Tuning an antibody Fv against a putative signaling and ribosomal protein

The target is the putative bifunctional signaling protein/50S ribosomal protein L9 from Eubacteriales, possibly a single domain of it: MTAAQAADELLSLKGVKASFVVFPSGENVQMSARSLGEVNVQVILEALGGGGNSTTAGGRVENTDVETVKSRLLEAIDAYFEK

The starting Fv, with VH and VL each numbered sequentially: VH: EVKLHQSGAELVNPGASVKISCKAPGYFSTLRPIEWVKQRPGHGLEWIGEIFARVNLINYNEKFKDKATFTADTSSNTAYMQLSSLTSDDSAVYYCAKKSLRYWGQGTTVTVSS VL: DIELTQSPSSMYASLGERVTITCKASQDISKYLNWFQQKPGKSPKTLIYHATNLMDGVPSRFSGSGSGQDYSLIISSLEFEDMGIYYCLQRFKLPYTFGGGTKLELK

Predicted structure:
């Protein structure tokens, strides 16, 4: 397994009370997110085509890689915390 | 939108290194990256890579991984790209950009002398 | 890497003419495509993001369309200030890649 195919986790960031896991699945990438209580992870994952509820969300991005999804996810998290 | 400001033009010798700066006031508190792009005269645009300064994530285009090194100094709101082992192929205008290449710096011309 | 093929590579057009520039991707890029305009000696300026969304301050005569592998930039009525080089960029998959450019000149 190459580093690009390994499961990655976007750890809790300063001021972000949620966790995100991104891992490869064939030619696709799976996402999973859980809230620490205040962050609506459903809104964040919907930006990448996922879904769920406010504390637990998931999804799949097709025909891509982990590095691309991590980049998009970081930007979606940032957009969630913008005014 | 606050503008990106890049360091000035560089005339450098082959084999040397150069470090280009890109000031991005207020941007490094976000989870968004600074991206770097190369433009050679008559050769369109090439994406070099990106740095997410707040989380220390760097993605290089494989073509440039042995040429470019990204760093950032969040205290000065400045991103840097160092180009090493310069050759004539490195003579180009280099841009930094933000928000998915929606906003671009003014460009930095690097000329590698013969 | 995903290749973007722009057509035409250069063109002449008259003021008031409808201009269409195309960008074809080597695979489905799901509308992760931006359009840029660059004038001589200037930085690129983003016109369109995510295939169809006009950047603030870009004249309404510019529009984008397309899906899958096939995308277009349309100028409904060409104006003198629209001369320059137009580029497409895919952001579907790293590394992000640009089209080769389309030079637009006044006839």
């Amino acid at each position: 397994m190459t580093a690009a195919q390994a499961a990655d986790e976007l750890l809790s960031l300063k001021g972000v009370k949620a966790s995100f896991v991104v891992f490869p699945s064939g030619e696709n990438v799976q996402m999973s997110a859980r809230s620490l209580g205040e962050v609506n992870v459903q809104v964040i994952l919907e930006a990448l085509g996922g879904g769920g509820n406010s504390t637990t969300a998931g999804g799949r991005v097709e025909n891509t890689d982990v590095e691309t999804v991590k980049s998009r996810l970081l930007e979606a998290i940032d957009a969630y915390f913008e005014k | 939108e606050v503008k990106l400001h890049q360091s000035g033009a560089e005339l450098v010798n082959p084999g040397a290194s150069v470090k280009i700066s890109c000031k991005a006031p207020g941007y490094f508190s976000t989870l968004r990256p600074i991206e770097w792009v190369k433009q050679r005269p008559g050769h369109g645009l090439e994406w070099i890579g990106e740095i997410f300064a707040r989380v220390n994530l760097i993605n290089y285009n494989e073509k440039f991984k042995d040429k470019a090194t990204f760093t950032a100094d969040t205290s000065s709101n400045t991103a840097y790209m160092q180009l090493s082992s310069l050759t004539s192929d490195d003579s180009a205008v280099y841009y930094c950009a933000k928000k998915s290449l929606r906003y671009w710096g003014q460009g930095t011309t690097v000329t590698v002398s013969s | 890497d995903i290749e973007l093929t722009q057509s035409p590579s250069s063109m002449y057009a008259s003021l008031g003419e409808r201009v269409t520039i195309t960008c074809k991707a080597s695979q489905d890029i799901s509308k992760y495509l931006n359009w840029f305009q660059q004038k001589p000696g200037k930085s690129p300026k983003t016109l369109i993001y995510h295939a169809t969304n006009l950047m603030d301050g870009v004249p309404s005569r510019f529009s984008g369309s397309g899906s899958g592998q096939d995308y277009s930039l349309i100028i409904s009525s060409l104006e003198f200030e629209d001369m320059g080089i137009y580029y497409c960029l895919q952001r579907f998959k790293l590394p992000y890649t640009f089209g080769g450019g389309t030079k637009l000149e006044l006839k």

Every structure and outcome here comes from a computer model rather than a laboratory measurement.

1. What is the predicted binding outcome of VH T30N? A reduction. In CDR-H1, Thr30 only grazes the target's Asp78, whereas asparagine rests against it. The closer contact does not explain the loss, but it shows that touching more of the target need not help. The starting design remains the running best.

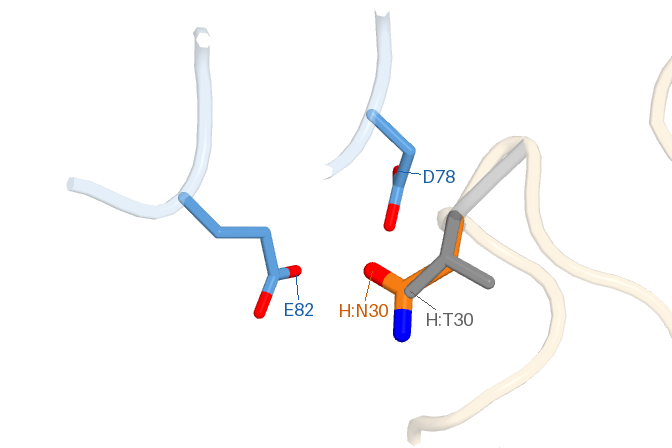
VH T30N near target Asp78 and Glu82, with the old side chain in gray, the new one in orange and target residues in blue. Only one of the repeated predictions is pictured each time, with dashes for its possible hydrogen bonds; only those that persist from model to model count as bonds in the text.

2. Does VH L57E weaken the interaction with the target? Yes, it is predicted to weaken it greatly. Leu57 of CDR-H2 lightly contacts the target's Lys70 and Leu74, and with glutamate the model finds no reliable binding arrangement. Pairing an acid with that lysine might look attractive, but the lysine's hydrocarbon stem and the neighboring leucine probably make a poor setting for a charge.

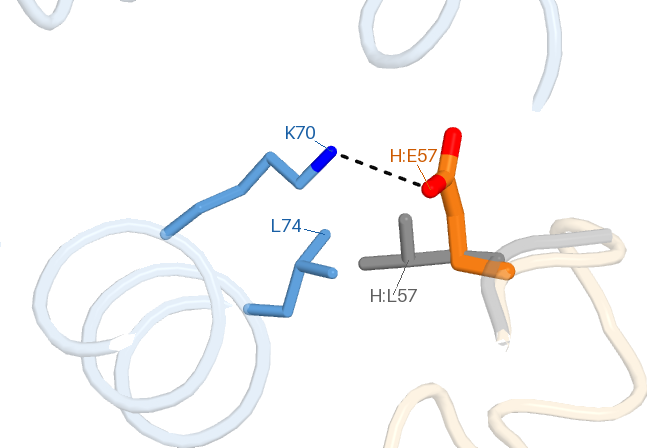
VH L57E beside target Lys70 and Leu74.

3. Does binding rise after VH V55H and VL F92Y together? No, predicted binding falls steeply. VH Val55 in CDR-H2 nestles against the target's Leu13 and Leu74. VL Phe92 in CDR-L3 leans on target Asn63 and hydrogen-bonds through its backbone to target Arg72. The new design cannot be placed with confidence. Histidine may be too large and polar for the leucine patch, though neither swap is tested alone.

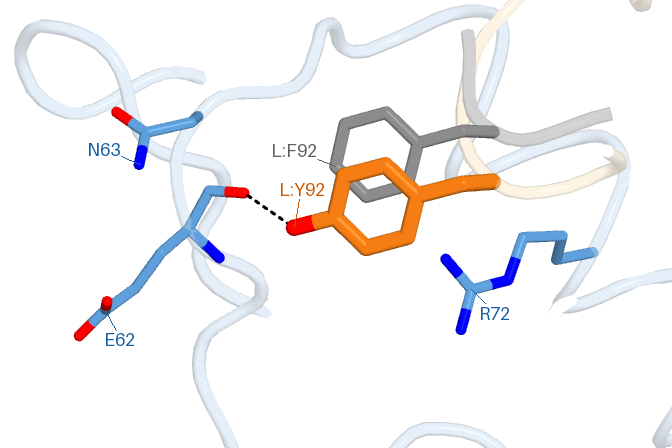
VL F92Y with target Glu62, Asn63 and Arg72.

4. Is VL F92S bad news for binding? Yes, the prediction is worse. Serine keeps the backbone hydrogen bond to target Arg72 and adds one to target Thr64, while VH Arg32 gains a salt bridge to target Glu75. However, the ring's contact with target Asn63 disappears. The added polar contacts apparently cannot make up for the lost aromatic surface.

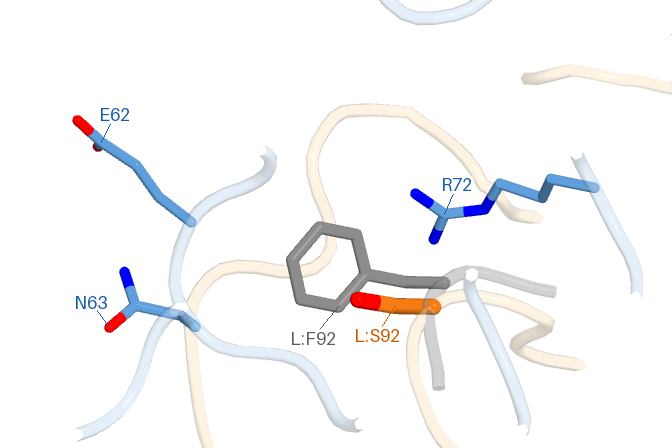
VL F92S with target Glu62, Asn63 and Arg72.

5. Do VH N59R and VL Y96G make the Fv bind better? No, it is predicted to bind far worse. VH Asn59 in CDR-H2 brushes the target's Glu67 and Ser71, and VL Tyr96 in CDR-L3 just reaches the same serine. After the swaps, no dependable complex emerges. Arginine could crowd the interface, or glycine could leave a cavity and loosen its loop, and this design cannot separate the two.

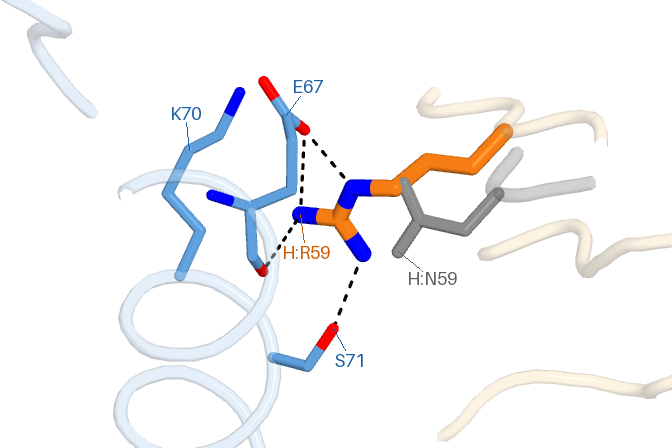
VH N59R near target Glu67, Lys70 and Ser71.

6. What does VH S100N do to predicted binding? It brings no meaningful shift. Ser100 of CDR-H3 hydrogen-bonds to the target's Glu75, while asparagine makes only a glancing contact there. That bond therefore seems to contribute little, perhaps because water can take its place. The running best keeps serine.

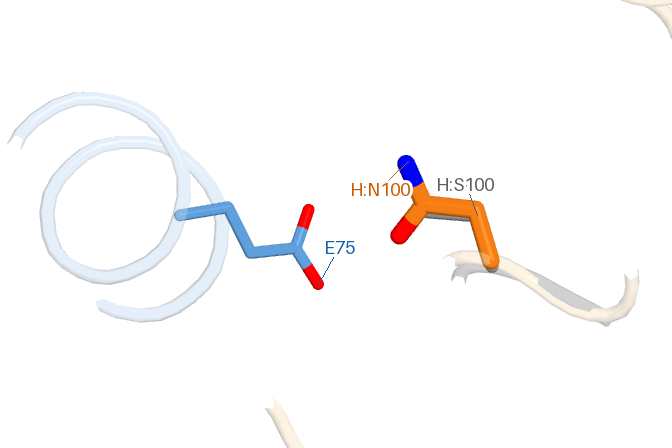
VH S100N next to target Glu75.

7. Does VH L57Y weaken the interaction? No, the modelled interaction tightens. Where leucine only skimmed the target's Lys70 and Leu74, tyrosine lies against both. Its broad ring plausibly covers the nonpolar parts of these helix residues, a reading that also fits the poor showing of glutamate here. This design becomes the running best.

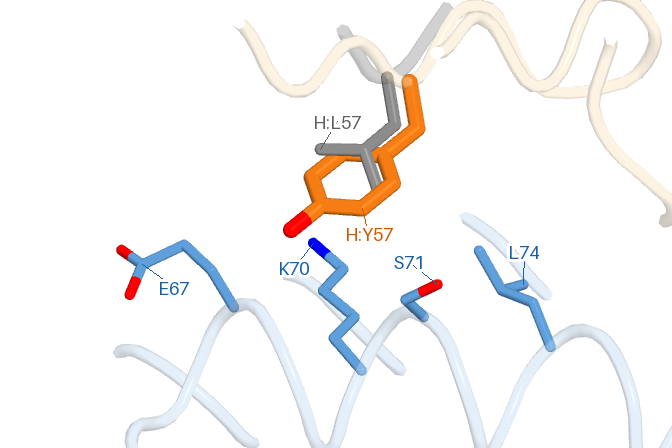
VH L57Y with target Glu67, Lys70, Ser71 and Leu74.

8. Does binding rise with VH L31I plus VL F92Y? No, it is predicted to fall. In CDR-H1, Ile31 preserves leucine's contacts with the target's Ile77 and Asp78 and also reaches target Leu74. VL Tyr92 keeps the backbone hydrogen bond to target Arg72 and now presses against that residue too. These gains do not account for the decline, and neither swap can be singled out. Both are dropped.

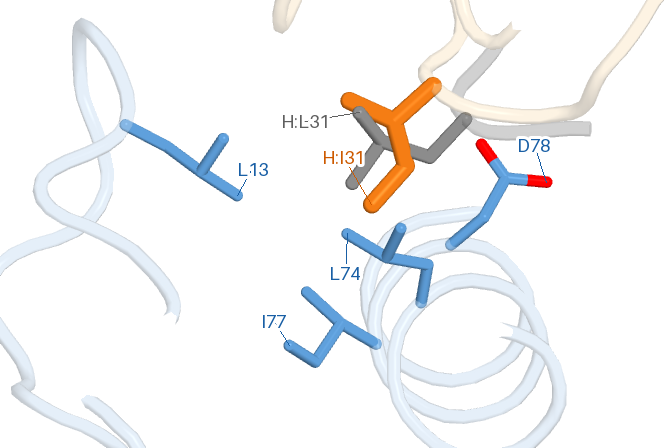
VH L31I among target Leu13, Leu74, Ile77 and Asp78.

9. Would VL L94R be bad news for binding? Yes, very bad news in the prediction. Like leucine, arginine at this CDR-L3 position sits against the target's Glu67 and Thr68, with a backbone hydrogen bond to the latter. VL Phe92 even gains a backbone bond to target Thr64, so the contacts leave the loss unexplained. Arginine forms no salt bridge despite the nearby acids, and confining its long, charged chain may be costly.

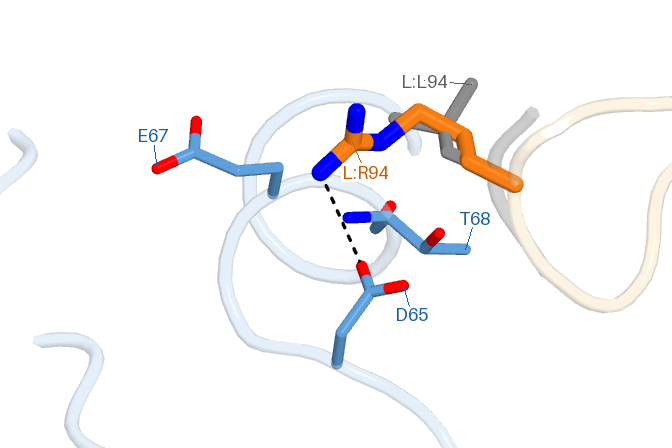
VL L94R near target Asp65, Glu67 and Thr68.

10. Does VL L94N make the Fv bind better? Yes, predicted binding goes up. Asparagine gives up leucine's packing against the target's Glu67 and Thr68, but its backbone now hydrogen-bonds to target Asp65 as well as Thr68. Elsewhere, VH Asn59 settles against target Glu67, VL Tyr32 hydrogen-bonds to target Arg72, and the VL Phe92 backbone bonds to target Thr64. A compact polar residue may let the loop seat more closely. The running best now carries VL L94N alongside VH L57Y.

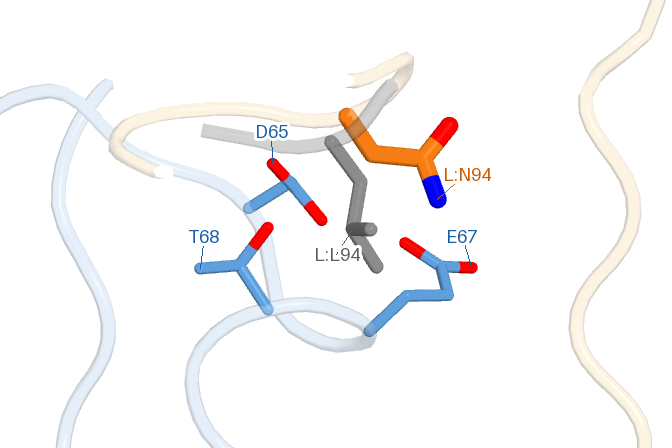
VL L94N near target Asp65, Glu67 and Thr68.

11. What is the predicted outcome of combining VH L31Y and VH F52M? A large reduction in binding. Tyr31 retains leucine's contacts with the target's Leu13, Ile77 and Asp78 and extends to target Phe81. In CDR-H2, Phe52 covered target Ser71 and Leu74, but methionine holds only the leucine. VL Tyr32 also loses its hydrogen bond to target Arg72. Extra bulk at VH 31, the missing flat ring at VH 52, or both could be responsible.

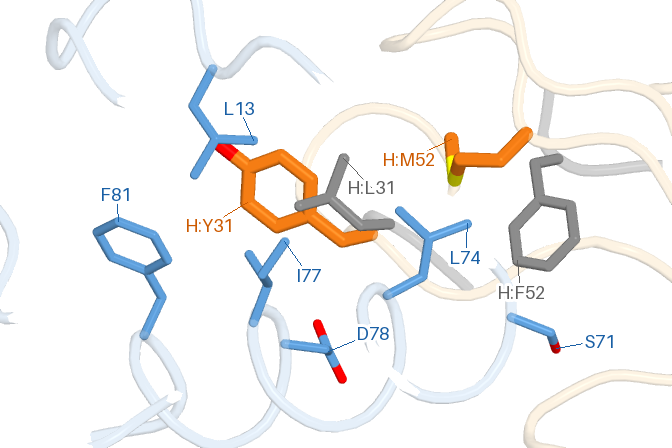
VH L31Y and F52M with target Leu13, Ser71, Leu74, Ile77, Asp78 and Phe81.

12. Does VL T52S weaken the interaction? No, the computed interaction is essentially unaffected. Neither threonine nor serine at this CDR-L2 position makes lasting contact with the target, so removing a methyl group presumably has little to disturb. The swap is not kept.

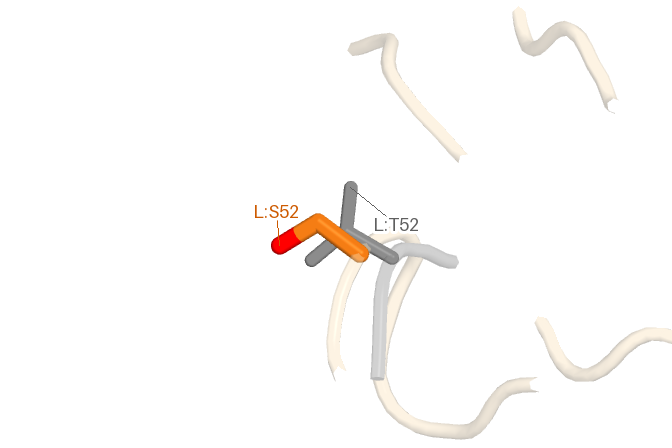
VL T52S, with no target residue close enough to be drawn.

13. Does binding rise after VH L31Y with VH R32W? No, predicted binding drops sharply. Leu31 lies against the target's Leu13, Ile77 and Asp78, and its CDR-H1 neighbor Arg32 forms salt bridges with target Glu75, Asp78 and Glu82. With both replaced, the model cannot settle on a bound structure. Tryptophan offers this acidic stretch of helix no positive charge, a likely cost, although Tyr31 may share the blame.

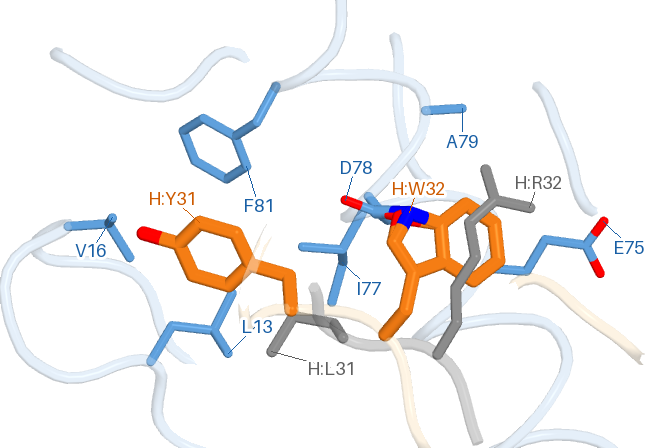
VH L31Y and R32W amid target residues including Leu13, Glu75, Ile77, Asp78 and Phe81.

14. Is VH L31Q bad news for binding? Yes, it is predicted to be much worse. Leucine's contacts with the target's Leu13, Ile77 and Asp78 give way to a complex too uncertain to interpret. Glutamine is close to leucine in size, so the likelier problem is a polar amide facing the target's leucine and isoleucine. As a lone swap, it directly shows how sensitive this position is.

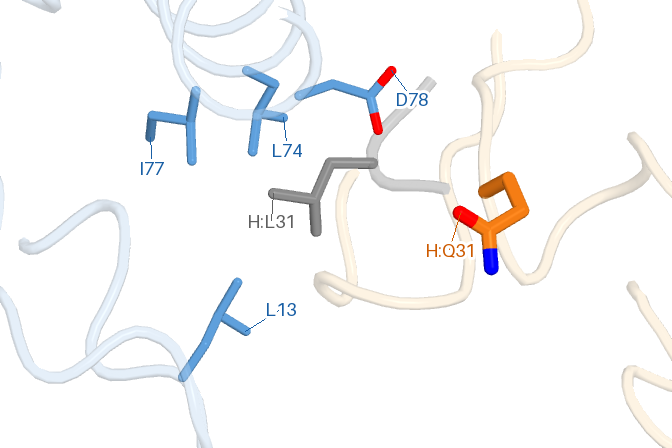
VH L31Q laid onto the earlier design's pose, with target Leu13, Leu74, Ile77 and Asp78.

15. Do VH K99N and VL Y32F make the Fv bind better? Yes, modelled binding goes up. VH position 99 in CDR-H3 has no persistent target contact before or after. In CDR-L1, Phe32 still lies against target Arg72 but lacks tyrosine's hydrogen bond to it. That arginine gains a salt bridge with VH Glu50, which also comes near the like-charged target Glu75, and VL Gln27 bonds to the backbone of target Asn63. Meanwhile, VH Asn59 loses its packing with target Glu67, and VL Phe92 loses its contact with target Asn63 and its backbone bond to Arg72. The salt bridge may outweigh these costs, but neither swap can take sole credit. Both join the running best.

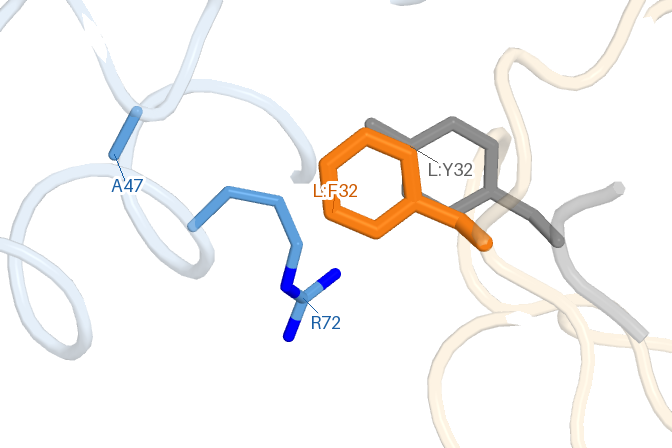
VL Y32F with target Ala47 and Arg72.

16. What comes of pairing VH Y57N with VL N94M? A large reduction in predicted binding. VH Asn57 still contacts the target's Lys70 and Leu74, but trades tyrosine's hydrogen bond to the target Glu67 backbone for one to Lys70. VL Met94 rests against target Glu67 and Thr68 as leucine did, losing the backbone bond to target Asp65. VL Phe92 recovers its earlier contacts, while the VH Glu50 salt bridge and VL Gln27 bond vanish. Each swap removes a previously helpful residue, so both may contribute.

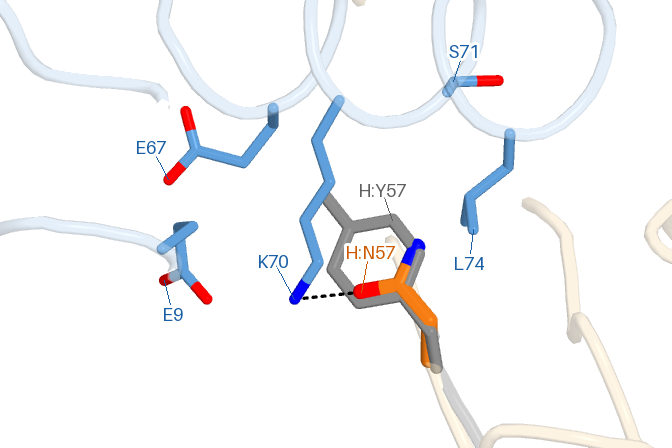
VH Y57N with target residues including Glu67, Lys70, Ser71 and Leu74.

17. Do VL T52S and VL N94L weaken the interaction? Yes, greatly, according to the model. Ser52 has no stable target contact, and Leu94 returns to the target's Glu67 and Thr68 at the expense of the backbone bond to Asp65. In VH, Glu50 loses its salt bridge to target Arg72, and Tyr57 and Ser100 lose their hydrogen bonds to target Glu67 and Glu75, respectively. Since T52S alone was neutral, N94L is the probable cause.

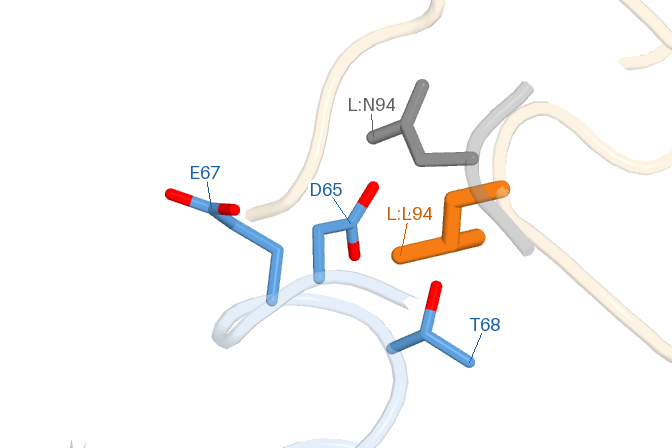
VL N94L near target Asp65, Glu67 and Thr68.

18. Does binding rise after VH P33L? No, the prediction falls a long way. Pro33 of CDR-H1 sits against the target's Glu75, and with leucine there is no trustworthy bound arrangement. Proline restricts the backbone and may hold VH Leu31 and Arg32 in position, whereas leucine could loosen the loop or crowd the target helix.

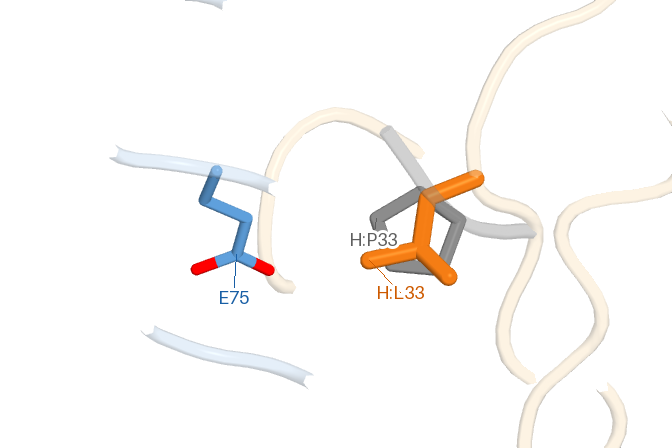
VH P33L laid onto the earlier design's pose, with target Glu75.

The overall best is design 15, which carries VH L57Y and K99N with VL Y32F and L94N. It is predicted to bind far better than the start, through a confidently modelled interface.

Its sequence is: VH: EVKLHQSGAELVNPGASVKISCKAPGYFSTLRPIEWVKQRPGHGLEWIGEIFARVNYINYNEKFKDKATFTADTSSNTAYMQLSSLTSDDSAVYYCAKNSLRYWGQGTTVTVSS VL: DIELTQSPSSMYASLGERVTITCKASQDISKFLNWFQQKPGKSPKTLIYHATNLMDGVPSRFSGSGSGQDYSLIISSLEFEDMGIYYCLQRFKNPYTFGGGTKLELK

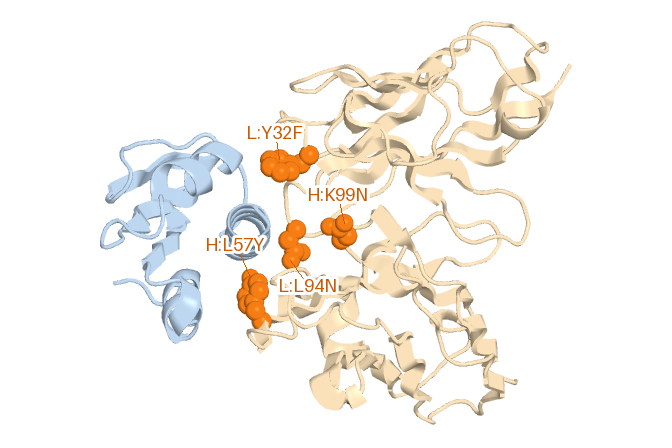
The whole final complex, with the target in pale blue, the binder in pale orange and the side chains that differ from the start as orange spheres.

The predictions favor a binder that covers the target's nonpolar patch around Leu13, Leu74 and Ile77. The clearest preferences are leucine at VH 31 and tyrosine at VH 57, whose ring spans target Lys70 and Leu74. Rigid proline is favored at VH 33. Aromatic VH Phe52, small nonpolar VH Val55 and positive VH Arg32, which pairs with target Asp78, also look worth keeping, though they are changed only in paired swaps.

Along the target's loop from Asn63 to Asp65 and the helix after it, the predictions favor compact, polar asparagine at VL 94 and phenylalanine over serine at VL 92, both hydrogen-bonding through their backbones. In the best design, target Arg72 meets the ring of VL Phe32, a hydrogen bond from VL Tyr96 and the negative charge of VH Glu50, although the evidence for VL Phe32 is shared with VH Asn99.

The predictions argue against a polar amide at VH 31, an acid at VH 57, leucine at VH 33 and bulkier side chains at VL 94. They also caution against choosing a residue just because an opposite charge lies nearby or because it adds a contact, since several such designs fare worse.